# Substitutions in a minibinder against a Nudix hydrolase domain

The target was a Nudix hydrolase domain-containing protein from Hyphomicrobiales, possibly just one domain of it.

Target sequence: MNAAAKIDDQVSEVNAMDELQQVGVLPWRIRRDGEPKVLLITSRRRGRWIVPKGWPMKGRDLLVAASREAFEEAGIFGEICPAPVTEYRYMKALDSGLEARCRVTVFGMKVRGTLSHWREKGQRQRRWFSLGDAADKLDDAELAEFVRALEAKPDRLKQSVGFAGWDRLSSHAQSCAE

Starting binder: SMTLAQQTILALKAGDKARVKELLEEGFKTGEIKDIVIDVEHAPDLTLAQKRTFFPILNEVNKELN

Modelled complex:
């Protein structure tokens, strides 16, 4: 499956500017001391720090596509929240020579495990960062700003990137830091 | 002709952890593990508790085989 075919499939997208749609995940965990960490990967070509992301899957929800990208690119799995935590835009050079604005819809994933071997191991680095370090490393400024804002309000991370409905089962008075 | 993913979802509903482990081992062997994991993560007929029993078993199998 190539980007050009996906671009054609998405010509009538939500945005009036004919934005192309991508999906990604912000993978997170809370250490026992309460410190939130996020997982980033490097892009294959330029080695830039990004979140796992890719194109939507025909006939599947954006949420499912985001989970698949996390599994394939970062070798991770977990509990993904259906409410997106953020989105960001960047300009992508198309094969045609034109540029298109890509919107990346980002879902939060509470990571419940990592694989020792996965499809893109060796093509990308995978690393856990503090929120501040992640914000410093991220290639995209808009996404970096969102991650930095999470550092100031860590409860927002648990609610926005985690299991809002599942928090009710755990405890309303307690952090989802477990 | 049920898929390994479908069989895993049924085993999770039944609370049959030994069967889940067997199916995950088979999924790693056949290369279907991605489909199993994604389908369990998004299965509309599994409770949160059932999904949460899945992850420790998957982690165990992953460590044993890799």
């Amino acid at each position: 499956m190539n980007a050009a075919a996906k671009i054609d499939d998405q010509v009538s997208e939500v945005n009036a500017m004919d934005e192309l749609q991508q999906v990604g995940v912000l993978p997170w965990r809370i250490r026992r001391d309460g410190e939130p960490k996020v997982l980033l990967i490097t892009s294959r070509r330029r080695g830039r720090w990004i979140v796992p992301k890719g194109w939507p899957m025909k006939g599947r929800d954006l949420l499912v596509a985001a989970s698949r990208e996390a599994f394939e690119e970062a070798g991770i799995f977990g509990e993904i929240c259906p409410a997106p935590v953020t989105e960001y835009r960047y300009m992508k050079a198309l094969d045609s020579g034109l540029e298109a604005r890509c919107r990346v819809t980002v879902f939060g994933m509470k990571v419940r495990g990592t694989l020792s071997h996965w499809r893109e191991k060796g093509q990308r680095q995978r690393r856990w960062f503090s929120l501040g370090d992640a914000a410093d490393k991220l290639d995209d400024a808009e996404l970096a700003e969102f991650v930095r804002a999470l550092e100031a309000k860590p409860d927002r991370l648990k609610q926005s990137v985690g299991f809002a409905g599942w928090d009710r089962l755990s405890s309303h008075a307690q952090s989802c830091a477990e | 002709s049920m898929t390994l993913a479908q069989q895993t979802i049924l085993a999770l509903k039944a609370g049959d952890k030994a069967r889940v482990k067997e199916l995950l081992e088979e999924g790693f062997k056949t290369g279907e593990i991605k489909d199993i994991v994604i389908d369990v993560e998004h299965a509309p007929d599994l409770t949160l508790a059932q999904k949460r029993t899945f992850f420790p078993i998957l982690n165990e199998v992953n460590k044993e085989l890799n």

Every structure and binding change here was predicted by computation, and none was observed in an experiment.

## 1. Position 62

Consider the binder's asparagine 62 to aspartate, which was predicted to improve binding. In helix 4, the asparagine had hydrogen-bonded to the backbone of the target's Thr114. The aspartate stayed against Leu115 but bonded instead to the backbone and side chain of Ser116. That loop probably suited a carboxylate, a strong hydrogen-bond acceptor. This variant became the reference, the design to beat.

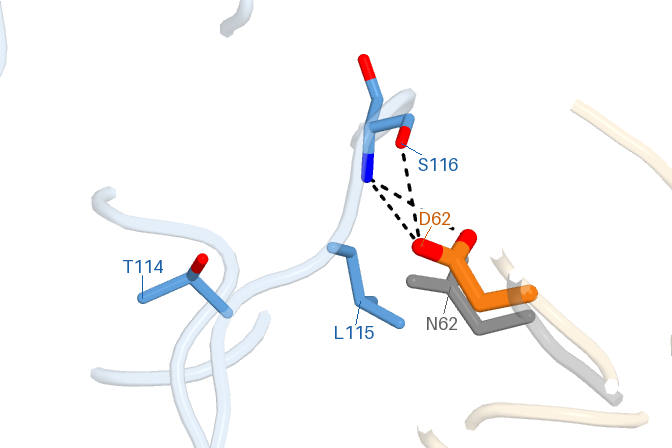
Asparagine 62 to aspartate beside the target's Thr114, Leu115 and Ser116, with the old side chain gray, the new one orange and target residues blue. In every panel, a dashed line is a polar contact in that particular model; only those that persist from model to model count as bonds in the text.

## 2. Positions 28 and 41

Once phenylalanine 28 to tyrosine and glutamate 41 to aspartate were made, the predicted interaction was severely undermined, with no reliable placement of the binder. Phe28, in helix 2, had only grazed the target's Leu115. Glu41, in helix 3, had hydrogen-bonded to the target's Ser67 and Gly78 backbone. Aspartate may have been too short to reach them, but neither substitution was tested alone.

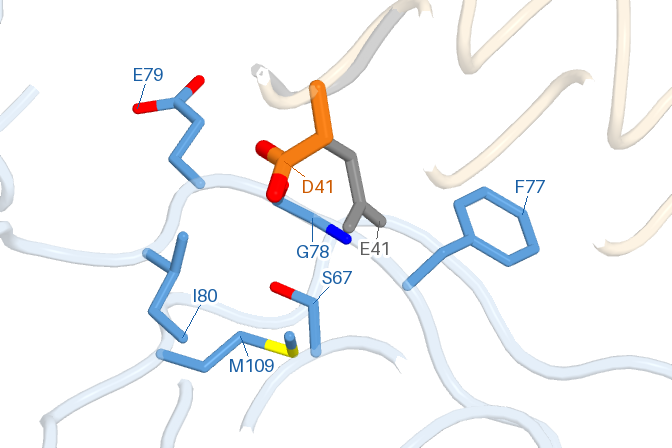
Glutamate 41 to aspartate near the target's Ser67, Phe77 and Gly78, with the variant overlaid on the earlier pose.

## 3. Positions 42 and 55

It was through histidine 42 to isoleucine and phenylalanine 55 to aspartate that the binder was next modified, and its predicted affinity fell steeply. Again, no dependable pose emerged. His42 had nestled against the target's Leu63, Val64 and Ser67, hydrogen-bonding to the serine, while Phe55 had covered the target's Phe77, Gly78, Glu79 and Arg112. Losing that bond or replacing a ring with a charge could each have been costly.

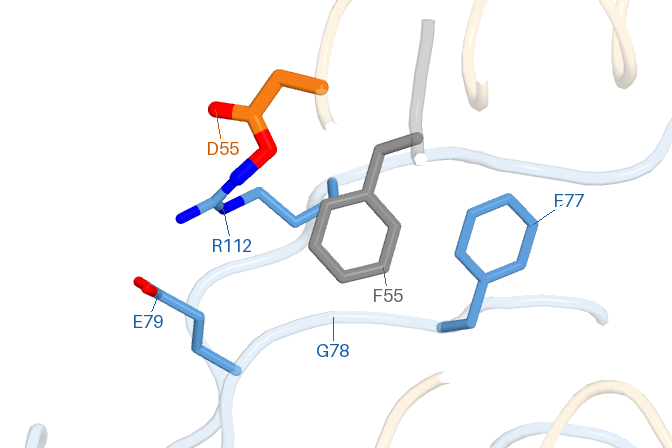
Phenylalanine 55 to aspartate, with the target's Phe77, Gly78, Glu79 and Arg112.

## 4. Positions 34 and 62

Consider lysine 34 to glutamate with aspartate 62 to glutamate, which together greatly worsened predicted binding. The charge reversal in helix 3 traded a salt bridge with the target's Glu72 for bridges with Arg68 and Arg119. Glu62 reached the backbone of the target's Ser116 and His117 but lost the serine side-chain bond. The binder's Glu41 and Asn59 also lost hydrogen bonds, so the longer acid may have disturbed the fit.

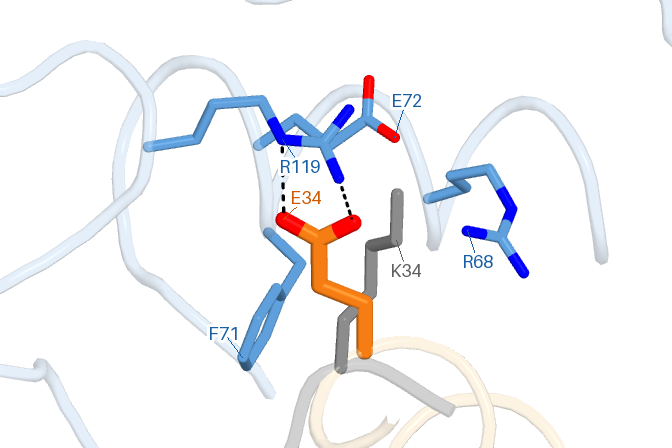
Lysine 34 to glutamate, with the target's Arg68, Phe71, Glu72 and Arg119.

## 5. Position 52

Once arginine 52 was changed to alanine, the modelled interaction was much weaker. From helix 4, the arginine had touched the target's Glu79 and Glu178 and formed a salt bridge with Glu79. Alanine merely brushed the target's Arg112. The bridge was apparently worth more than any repulsion between the arginines.

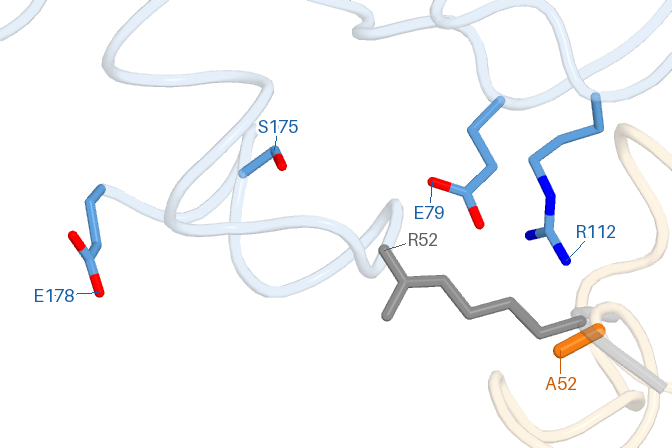
Arginine 52 to alanine, with the target's Glu79, Arg112 and Glu178.

## 6. Positions 37 and 48

With valine 37 to serine and leucine 48 to tyrosine, predicted affinity dropped sharply. Val37 had rested against the target's Phe71 and Phe77, whereas the small, polar serine reached only Phe71. Leu48 had scarcely met the target; tyrosine hydrogen-bonded to its Glu79 and touched Trp166. Those gains perhaps could not offset poorer hydrophobic packing and the loss of the binder's Glu41 bond to Gly78.

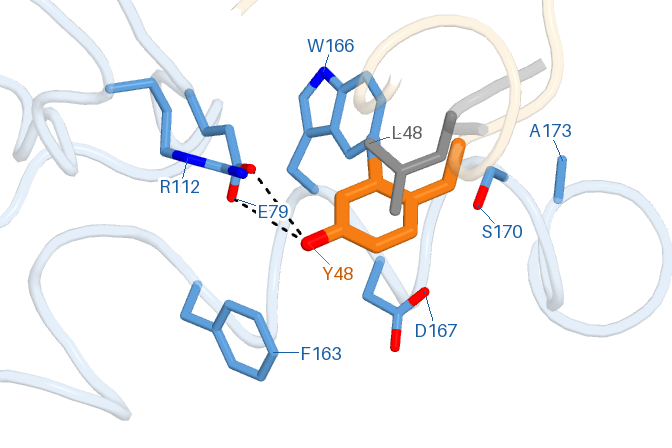
Leucine 48 to tyrosine, with the target's Glu79, Trp166 and Ala173.

## 7. Positions 34 and 52

Consider lysine 34 to glutamine with arginine 52 to glycine, a pair expected to bind far worse. Gln34 replaced the salt bridge to the target's Glu72 with a hydrogen bond. Gly52 kept no lasting contact, and the binder's Phe55 slipped off the target's Gly78 and Glu79. The missing arginine was a plausible cause, given the alanine result, and glycine also tends to destabilize helices.

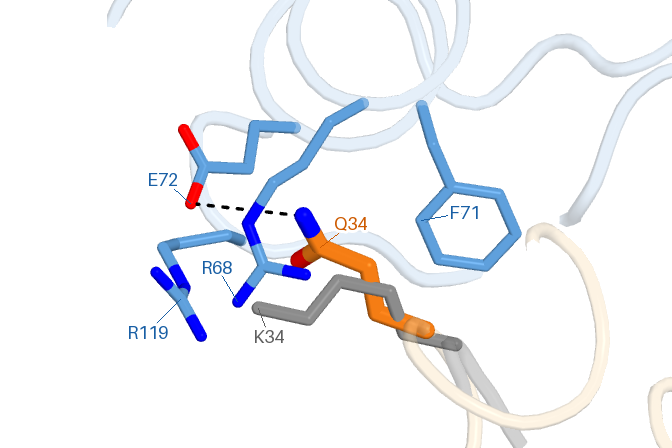
Lysine 34 to glutamine, with the target's Arg68, Phe71, Glu72 and Arg119.

## 8. Positions 41 and 55

Once glutamate 41 to leucine and phenylalanine 55 to leucine were made, the computed interaction was badly undermined. Leu41 touched the target's Trp166 but could not hydrogen-bond to Ser67 or Gly78. Leu55 kept the target's Phe77 and Arg112 but lost Gly78 and Glu79. The binder's Val37 and Asn59 also left Phe77, suggesting that hydrophobicity alone was not enough here.

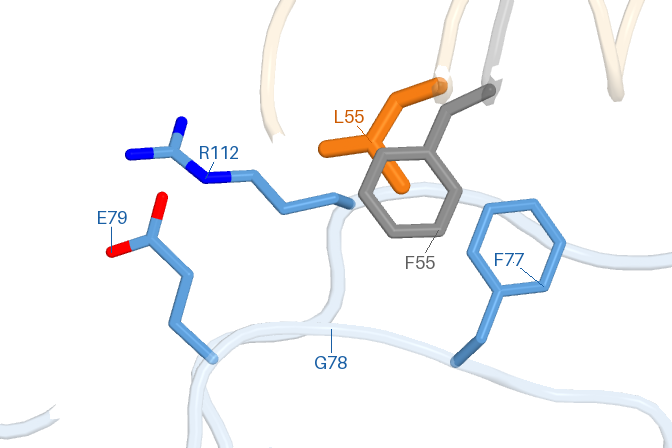
Phenylalanine 55 to leucine, with the target's Phe77, Gly78, Glu79 and Arg112.

## 9. Positions 55 and 56

The next variant carried phenylalanine 55 to tyrosine and proline 56 to lysine, and its predicted affinity rose. Tyrosine no longer lay against the target's Glu79, but kept Phe77, Gly78 and Arg112 and added a hydrogen bond to the Gly78 backbone. Neither residue at 56 held a contact, though removing proline may have steadied helix 4. Either substitution could have helped, and both entered the reference.

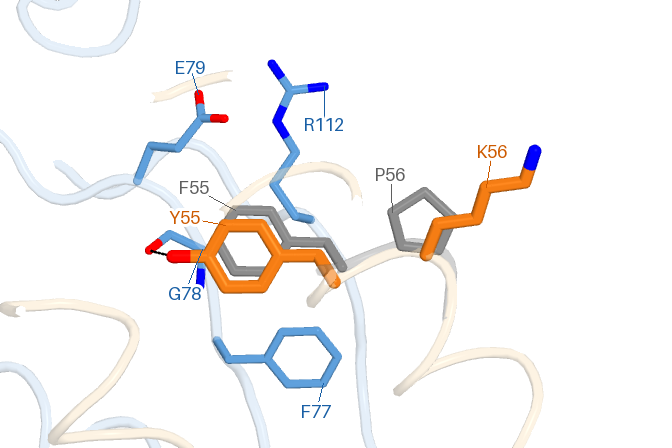
Phenylalanine 55 to tyrosine and proline 56 to lysine, with the target's Phe77, Gly78, Glu79 and Arg112.

## 10. Positions 59 and 62

Consider asparagine 59 to phenylalanine with aspartate 62 to leucine, which were predicted to worsen binding greatly and left the pose uncertain. Asn59 had touched the target's Phe77 and hydrogen-bonded to its Arg112 backbone, while Asp62 had bonded to Ser116. Neither hydrophobic replacement could supply such bonds, which may explain the result.

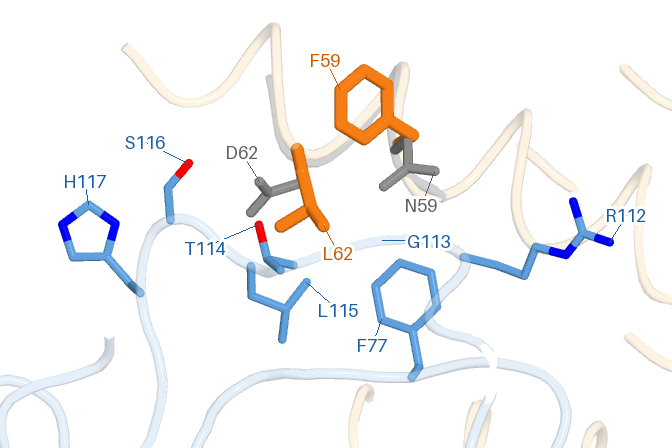
Asparagine 59 to phenylalanine and aspartate 62 to leucine near the target's Phe77, Arg112 and Ser116, with the variant overlaid on the earlier pose.

## 11. Positions 38 and 52

Once isoleucine 38 to glycine and arginine 52 to glutamate were made, the predicted interaction was far weaker. Ile38 had leaned on the target's Ser67 and Arg68, whereas glycine only skimmed that helix. Glu52 bridged to the target's Arg112 but faced a like charge in Glu79. Both the lost packing and the lost Glu79 bridge may have contributed.

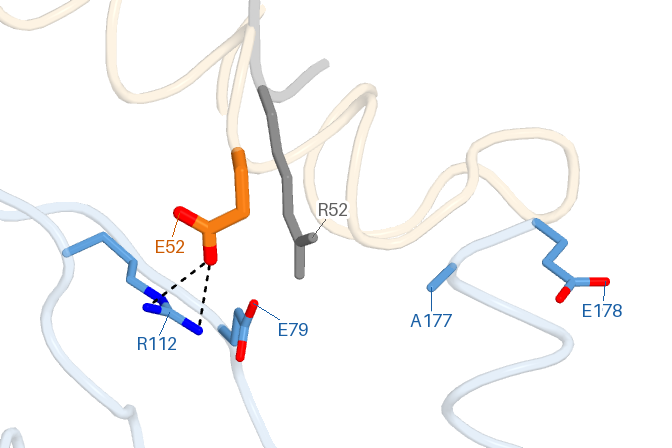
Arginine 52 to glutamate, with the target's Glu79, Arg112 and Glu178.

## 12. Positions 33 and 59

Through isoleucine 33 to methionine and asparagine 59 to valine, the binder lost much of its modelled affinity. Both residues at 33 hardly reached the target's Phe71. Valine stayed against the target's Phe77 but gave up the Arg112 backbone bond, a likelier cause. The binder's Asp35, Val37 and Glu41 lost contacts too.

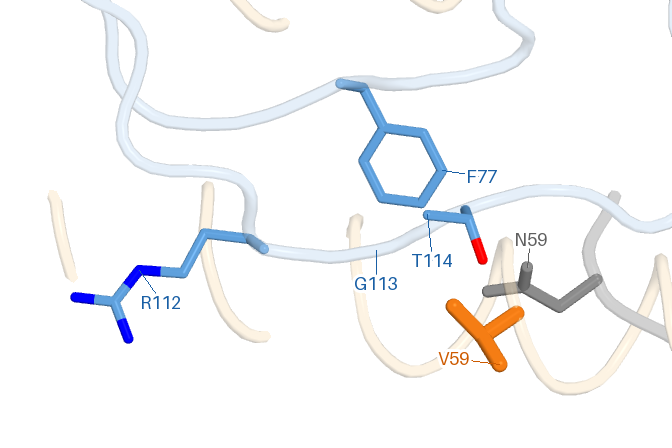
Asparagine 59 to valine, with the target's Phe77, Arg112, Gly113 and Thr114.

## 13. Position 38

Consider isoleucine 38 to valine, which made predicted binding far worse. Valine touched the target's Ser67 and Arg68 just as isoleucine had, so the contacts did not explain the drop. Being one carbon smaller, it may have filled the space less snugly.

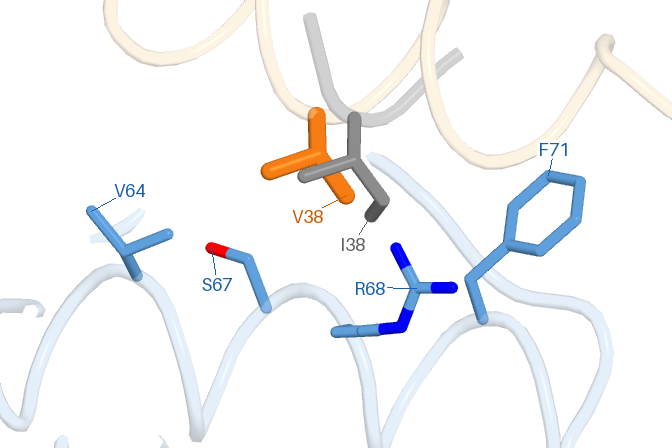
Isoleucine 38 to valine, with the target's Val64, Ser67, Arg68 and Phe71.

## 14. Positions 34 and 50

Once lysine 34 to glutamate and glutamine 50 to glutamate were made, the predicted interaction was strengthened. Glu34 turned a like-charge encounter with the target's Arg68 into a salt bridge, though it gave up the bridge to neighboring Glu72. Position 50, in helix 4, made no stable contact before or after. Neither substitution was isolated, but the result suggested that Glu62 had been the liability in variant 4. This variant became the reference.

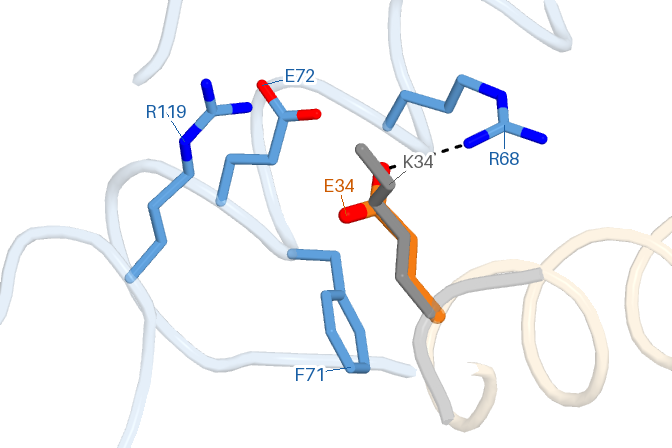
Lysine 34 to glutamate, with the target's Arg68, Phe71, Glu72 and Arg119.

## 15. Position 55

It was through tyrosine 55 to valine that the binder was then modified, and its computed affinity plunged. Valine retained the target's Phe77 and Arg112 but lost all contact with Gly78. The pose shifted, bringing the binder's Glu41 against those residues and breaking its Arg52 bridge to Glu79. The ring had probably helped seat helix 4.

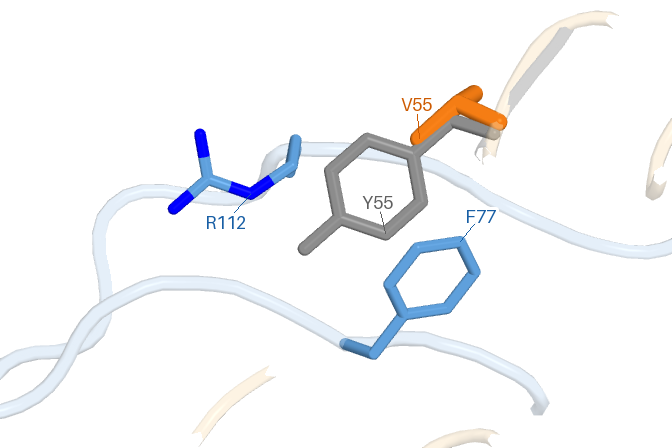
Tyrosine 55 to valine near the target's Phe77 and Arg112, with the old binder overlaid on the new pose.

## What the predictions favored

The best design was variant 14, carrying Glu34, Glu50, Tyr55, Lys56 and Asp62. It was predicted to bind far better than the starting binder, with a confidently modelled interface.

Final binder: SMTLAQQTILALKAGDKARVKELLEEGFKTGEIEDIVIDVEHAPDLTLAEKRTFYKILNEVDKELN

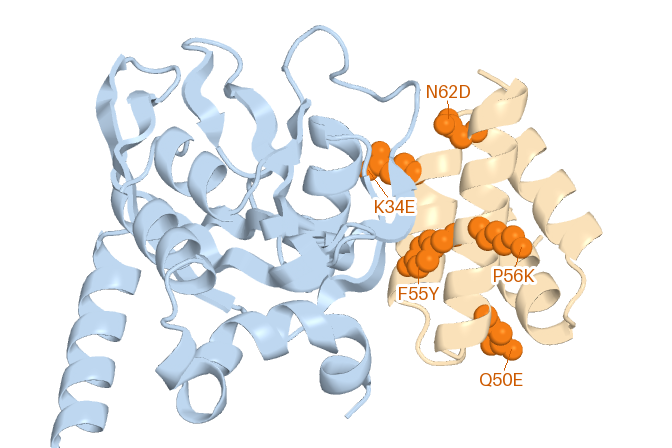
The final complex, with the target pale blue, the binder pale orange and side chains that differ from the start as orange spheres.

On the binder's helix 4, the predictions favored arginine at 52 to pair with the target's Glu79, and an aromatic ring at 55 over Phe77, with tyrosine also reaching the Gly78 backbone. They favored short hydrogen-bonding side chains further along: asparagine at 59 for the target's Arg112 backbone and aspartate at 62 for Ser116.

On helix 3, they favored hydrophobic valine at 37 against the target's Phe71 and Phe77, and isoleucine at 38 against Ser67 and Arg68. Glu41 and His42 supplied hydrogen bonds to the target's Gly78 and Ser67, while Glu34 and Asp35 paired with its Arg68.

The clearest things to avoid, each tested alone, were small side chains in place of Ile38, Arg52 or Tyr55. With less certainty, because those substitutions came in pairs, the predictions also disfavored lengthening Asp62, shortening Glu41, making position 37 polar, or placing hydrophobic residues at 41, 42, 59 or 62.